User: A phenylalanine at the tip of a proline-rich tail ends the chain of this target, a bacterial cold shock domain-containing protein.

Target: MSAKARIRSWSNEQGFGYIEHPEHGDLLFDFEACDFNPEVGDEVVVEEIGKRYDGSLKAKRVSCPAKPRRGDKPPPPKIPF

Starting nanobody: QVQLQESGGGLVQAGGSLRLSCAASGRGFILLAMGWFRKAPGKEREFVAAIDYITDRIYYADSVKGRFAFSRDNAKNTVYLQMNSLKPEDTAVYYCVAKVISDEDLETGKTQNYWGQGTQVTVSS

In silico complex, binder last:
């Protein structure tokens, strides 16, 4: 029996969250990584992993088989302040 | 909890260059963004440049694009603003800002912004 990756936290306001991954531990992800609307508890597949500024891992592409693909474009990028 | 140490301001002739630095220190937090704002007499505080550490995107105000270059030293949690081709209208107090999330707020996603004390940049004709 294999453990599955699951969204542990998500903030719509801030546009990021964390995935609890069975092999990598907690992985940061953002709205642009997702082709679905993320919610806490979603079972997900981490399709691509990258590195952050400090060398820690992040999820670069995430999918959720049980949810429909997002029909809306993600919000335009904006300054983080 | 988070402290910002700014440096590099001063007086320079038009056309000259300055390099600003800002180091973030403290513990129990993760950096989400760092950047620079400026305030000139008679004007509102305005955005200059920033990096979003979540997306790795760097942003510039239109008024500084091509003249200012943002860089970082990730090992030191330090960002730099290289200001070239300076104009008198760049005269302002420049403030470093950092957006952080503390370790105890990771589950909620609550963030906080910390501001430096500011450093004066004066560009003479």

How should I read the results?

Model: Structures and outcomes alike are computed, with each mutation judged by how a model scores the predicted interface, and nothing is measured. Numbering is sequential along each chain, not by an antibody scheme.

User: What does leucine in place of the binder's Met34, in CDR1, do?

Model: The starting design has no reliable pose, so Met34 has no assignable contacts. Predicted binding is essentially unchanged, and the placement stays uncertain. Met34 remains.

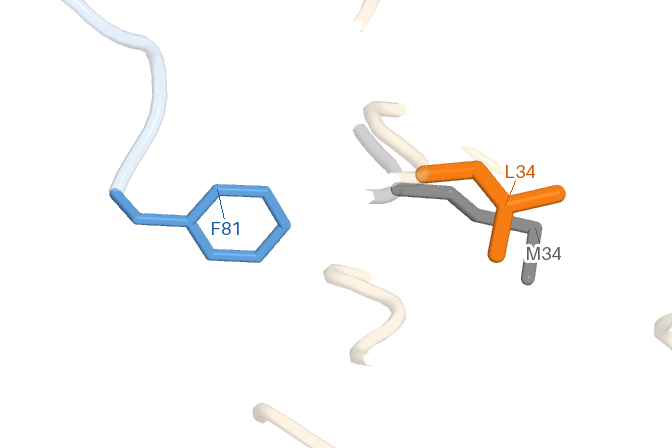
Leucine in place of Met34 near target Phe81, with the old side chain gray, the new one orange and target residues blue. These views use one predicted model apiece and draw its polar contacts as dashes; the description keeps to bonds found in a majority of the models.

User: And leucine in place of Ile101 with glycine in place of Glu107, both in CDR3?

Model: Again there are no starting contacts to compare. The pair is a predicted gain and becomes the working design. A credible pose emerges, with Leu101 against target Phe16 and Gly107 making no consistent contact. Either mutation could be responsible.

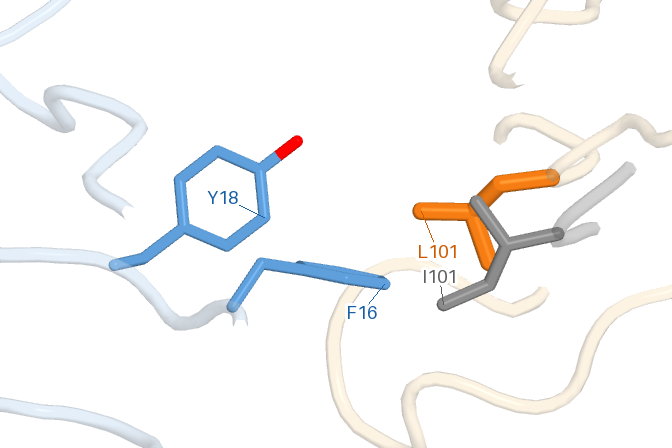
Leucine in place of Ile101, with target Phe16 and Tyr18.

User: What about isoleucine in place of Leu31, in CDR1?

Model: Leu31 rests on target Tyr53 and makes backbone hydrogen bonds to it and to target Arg52. The mutant is inferior by the score and has no dependable pose. Branching next to the backbone may disturb those bonds.

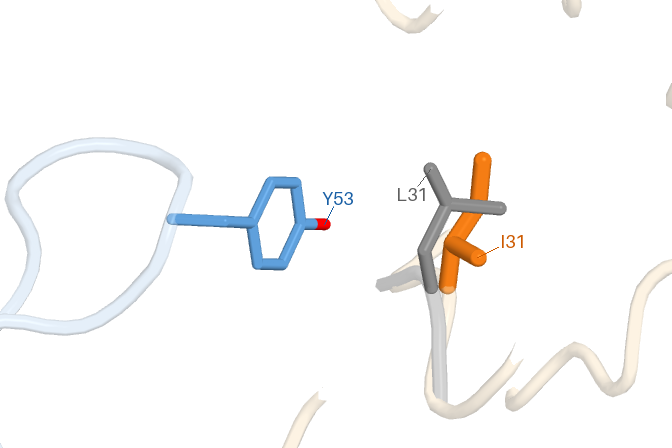
Isoleucine in place of Leu31, overlaid on the earlier pose beside target Tyr53.

User: Histidine in place of Arg57 in CDR2, with phenylalanine in place of Asn113 in CDR3?

Model: Arg57 forms a salt bridge with target Glu32 and touches Pro77, while Asn113 meets the terminal Phe81. Predicted binding holds about level, so neither is kept. His57 hydrogen-bonds to Glu32 and Phe113 still meets Phe81, suggesting both can fill the old roles.

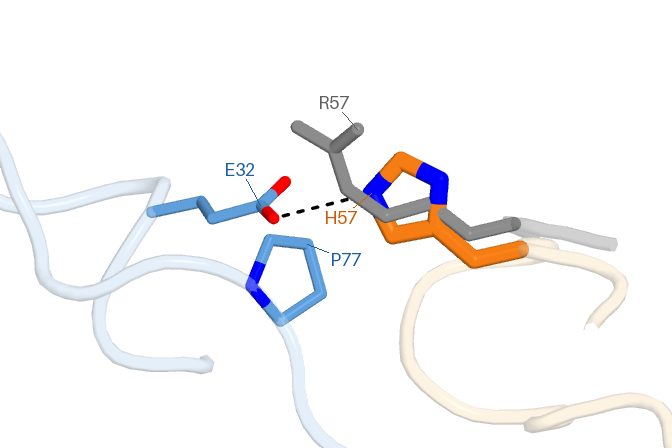
Histidine in place of Arg57, with target Glu32 and Pro77.

User: Leucine in place of Tyr59 in CDR2, with proline in place of Thr111 in CDR3?

Model: Tyr59 lies along the target's tail from Pro77 to Pro80 and hydrogen-bonds to the Lys78 backbone. Thr111 grazes target Gln14. The score hardly moves, and the working design stands. Leu59 reaches only Lys78, and Pro111 rests on Gln14. Binder Phe37 and Asp52 gain tail contacts as Ala33, Phe47 and Ala50 lose some, so repacking may compensate.

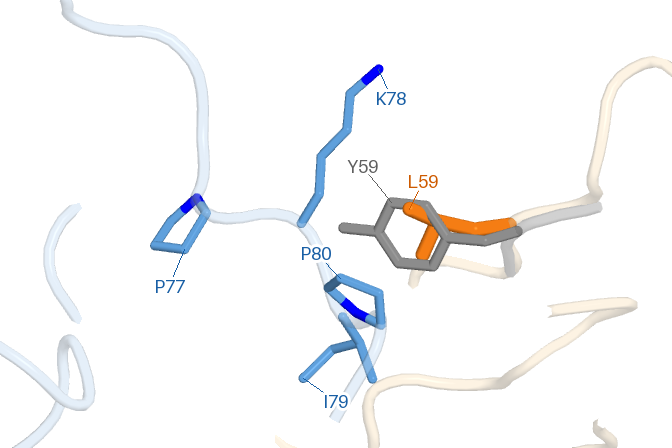
Leucine in place of Tyr59, with target Pro77, Lys78, Ile79 and Pro80.

User: Serine in place of Asp52 in CDR2, with tyrosine in place of Gln112 in CDR3?

Model: Asp52 sits against target Pro80, while Gln112 has no regular partner. This is a predicted loss, with no trustworthy pose to show which mutation causes it.

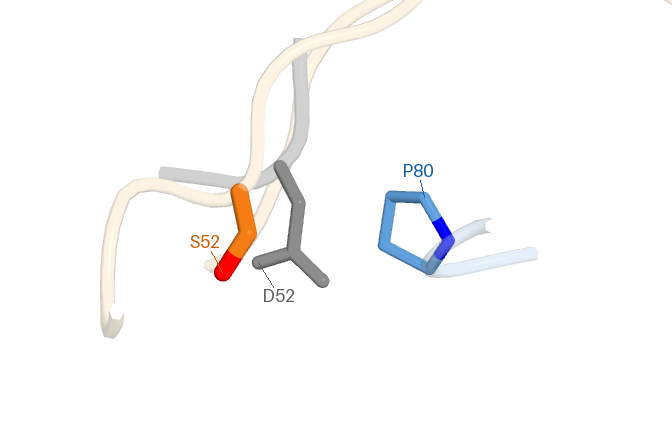
Serine in place of Asp52, with target Pro80.

User: What if phenylalanine goes in place of both Ile30 in CDR1 and the binder's Tyr53 in CDR2?

Model: Ile30 brushes target Tyr18, Arg52 and Tyr53, and the binder's Tyr53 leans on the target's Tyr53. Predicted binding is reduced, and the pose becomes uncertain. Added bulk at 30 or the missing hydroxyl at 53 could be the cause.

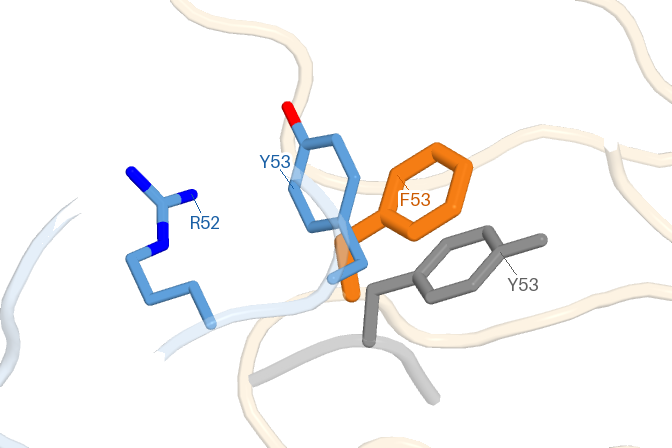
Phenylalanine in place of binder Tyr53, with target Arg52 and Tyr53.

User: And phenylalanine in place of both Leu31 and CDR2's Ala50?

Model: Leu31 holds the target's Arg52–Tyr53 segment, and Ala50 nestles against target Pro80 and Phe81. By the score, this mutant is inferior, and it cannot be placed reliably. A ring at 50 might crowd the tail, though Phe31 may also be at fault.

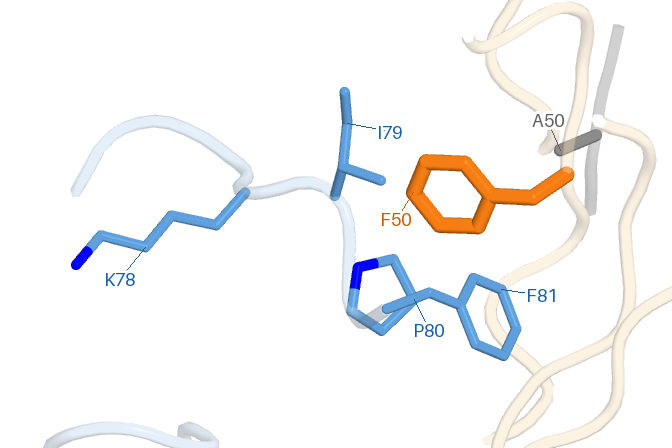
Phenylalanine in place of Ala50, with target Lys78, Ile79, Pro80 and Phe81.

User: Leucine in place of the binder's Tyr53, with asparagine in place of Thr55, both in CDR2?

Model: These touch target Tyr53 and Asp30, respectively. The result is a large predicted gain and a new working design. Leu53 makes a backbone hydrogen bond to target Arg52, and Asn55 hydrogen-bonds to target Asp30 and Glu32. An amide can donate hydrogen bonds to carboxylates, which plausibly helps, though neither mutation is isolated. The gain comes despite binder Asp52 nearing the like-charged Asp30 and binder Asn74 leaving target Tyr53.

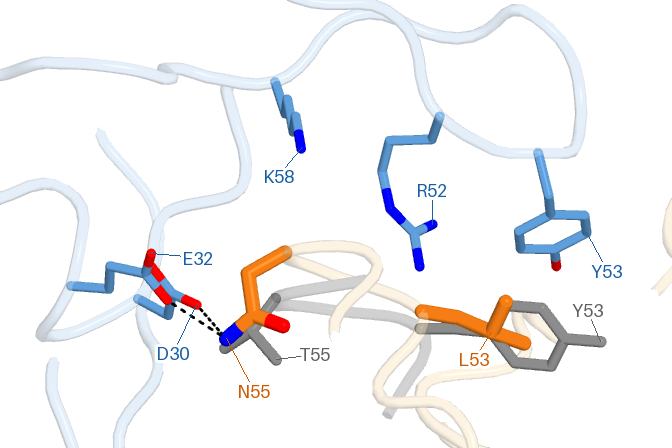
Asparagine in place of Thr55 and leucine in place of binder Tyr53, with target Asp30, Glu32, Arg52, Tyr53 and Lys58.

User: What does valine in place of Leu53 do?

Model: Leu53's contact is that backbone bond to target Arg52. Predicted binding is sharply reduced, and no convincing pose remains. Valine is shorter and branches nearer the backbone, so it may not support the loop shape the bond needs.

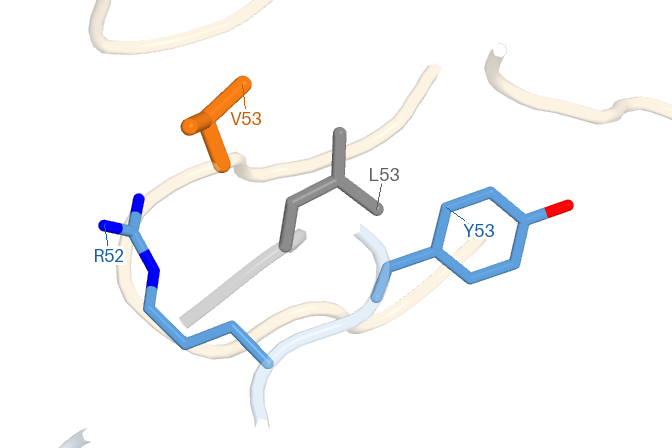
Valine in place of Leu53, with target Arg52 and Tyr53.

User: Isoleucine in place of both Asn55 and Leu101?

Model: Asn55 bonds to target Asp30 and Glu32, and Leu101 covers target Phe16 and Tyr18. The mutant is far inferior by the score. Ile55 touches only Pro77, Ile101 keeps only Tyr18, and Leu53 loses its bond to Arg52. Losing either the polar bonds or the aromatic contact could explain it.

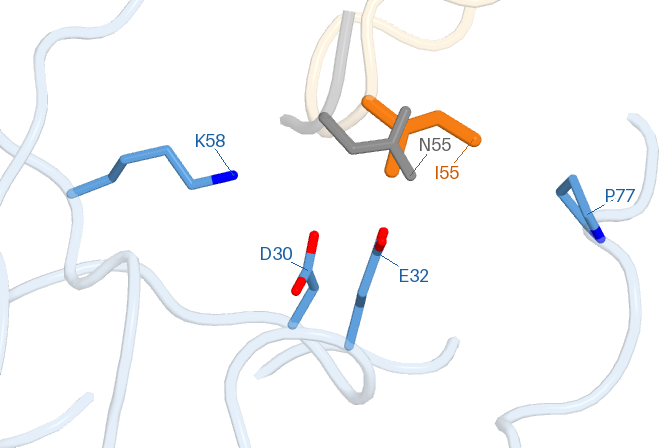
Isoleucine in place of Asn55, with target Asp30, Glu32, Lys58 and Pro77.

User: Glutamate in place of Ile54, in CDR2?

Model: Ile54 sits on target Phe16, Leu28 and Asp30, with a backbone hydrogen bond to Lys58. A large predicted loss follows, leaving the pose unresolved. Glutamate probably suffers from putting a negative charge on a nonpolar patch beside Asp30.

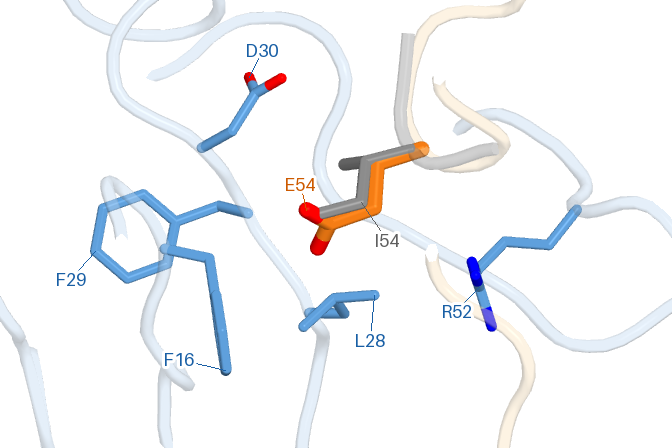
Glutamate in place of Ile54, overlaid on the earlier pose with target Phe16, Leu28, Phe29, Asp30 and Arg52.

User: Threonine in place of Asn55, with serine in place of Gly107?

Model: Asn55 bridges the target's Asp30 and Glu32, whereas Gly107 has no lasting contact. Predicted binding is greatly reduced. Thr55 only skims Asp30, binder Arg57 stops packing against Glu32, and Ser107 finds no partner. The lost hydrogen bonds are a likely cause, but serine may also restrict CDR3.

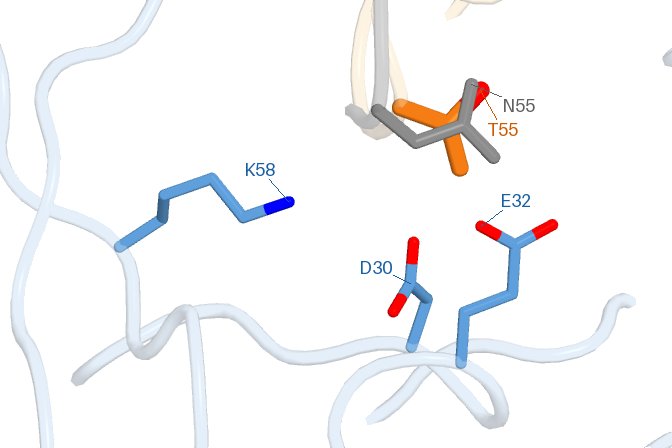
Threonine in place of Asn55, with target Asp30, Glu32 and Lys58.

User: Aspartate in place of Asn55, with phenylalanine in place of Leu101?

Model: The old residues engage the target's acidic pair and its Phe16–Tyr18 patch, respectively. This mutant is markedly inferior by the score and lacks a credible pose. Aspartate would face negative charges with no side-chain hydrogen to donate, although Phe101's bulk may contribute too.

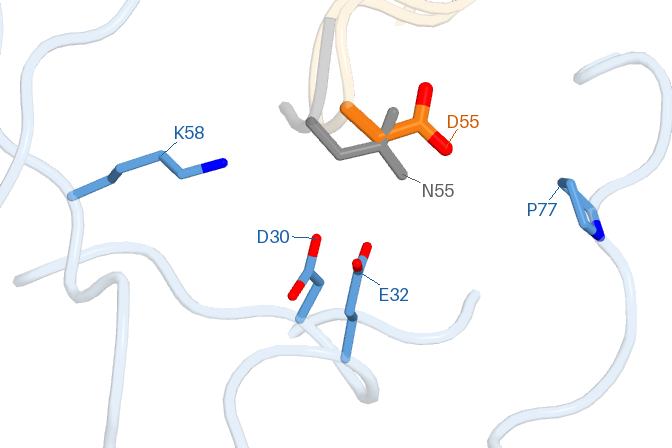
Aspartate in place of Asn55, with target Asp30, Glu32, Lys58 and Pro77.

User: Asparagine in place of Asp52, with methionine in place of Leu53?

Model: Asp52 touches target Pro80 and lies near Asp30, and Leu53 bonds to target Arg52. Predicted binding is about the same, so neither is adopted. Asn52 keeps Pro80 without the charge conflict. Met53 preserves the backbone bond and, along with binder Asn74, touches target Tyr53. The contacts don't explain why this brings no gain.

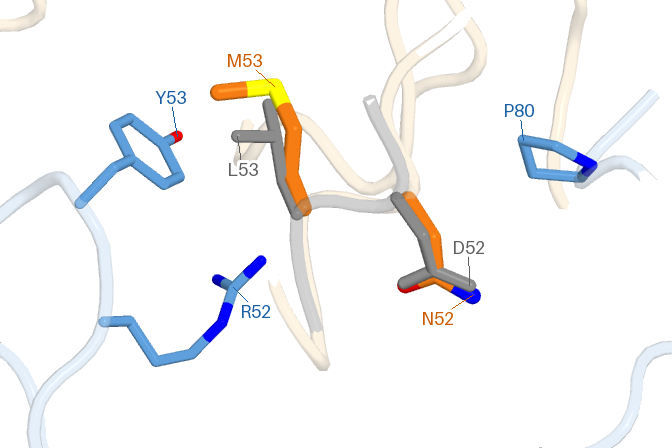
Methionine in place of Leu53 and asparagine in place of Asp52, with target Arg52, Tyr53 and Pro80.

User: Leucine in place of Gly109, in CDR3?

Model: Gly109 makes only glancing contact with target Gln14 and Phe16. Predicted binding is improved, and the mutation is kept. Leu109 spreads over target Ser9, Trp10, Ser11, Phe16, Gly17 and Tyr18, with a backbone hydrogen bond to Gln14. Binder Leu106 gains a backbone bond to Ser9 and contact with Asp26. Covering this strand surface probably outweighs the loss of Asn55's bond to Asp30 and Leu31's to target Tyr53.

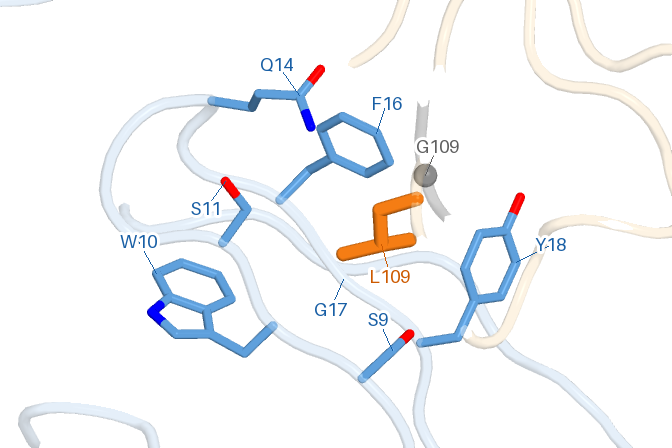
Leucine in place of Gly109, with target Ser9, Trp10, Ser11, Gln14, Phe16, Gly17 and Tyr18.

User: Which design is best overall?

Model: That mutant, which carries Leu53, Asn55, Leu101, Gly107 and Leu109. It is far superior to the start by the score, with a confidently predicted interface.

Final nanobody: QVQLQESGGGLVQAGGSLRLSCAASGRGFILLAMGWFRKAPGKEREFVAAIDLINDRIYYADSVKGRFAFSRDNAKNTVYLQMNSLKPEDTAVYYCVAKVLSDEDLGTLKTQNYWGQGTQVTVSS

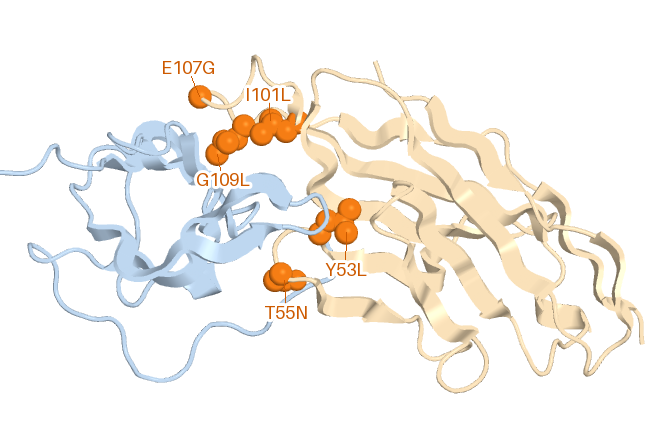
The whole final complex, with the target pale blue, the binder pale orange and side chains that differ from the start as orange spheres.

User: So what does this target want from a binder?

Model: The predictions favor nonpolar side chains over the target's Phe16, Tyr18 and Leu28, supplied by binder Ile54, Leu101, Leu106 and Leu109. At the target's Arg52–Tyr53 segment, they favor backbone hydrogen bonds from leucines at 31 and 53, with methionine apparently tolerated at 53.

Near target Asp30 and Glu32, they favor hydrogen-bond donors such as Arg57 and Asn55. The case for Asn55 is less certain, since it is only changed in pairs and has no steady contact in the final model.

The target's tail, Pro77 to Phe81, rests on binder Ala33, Phe37, Phe47, Ala50, Tyr59, Val97 and Lys99, a largely nonpolar cradle that tolerates some repacking.

The clearest things to avoid are isoleucine at 31, valine at 53 and glutamate at 54. Paired mutations also argue, more tentatively, against a bulky ring at 50 and against isoleucine, threonine or aspartate at 55.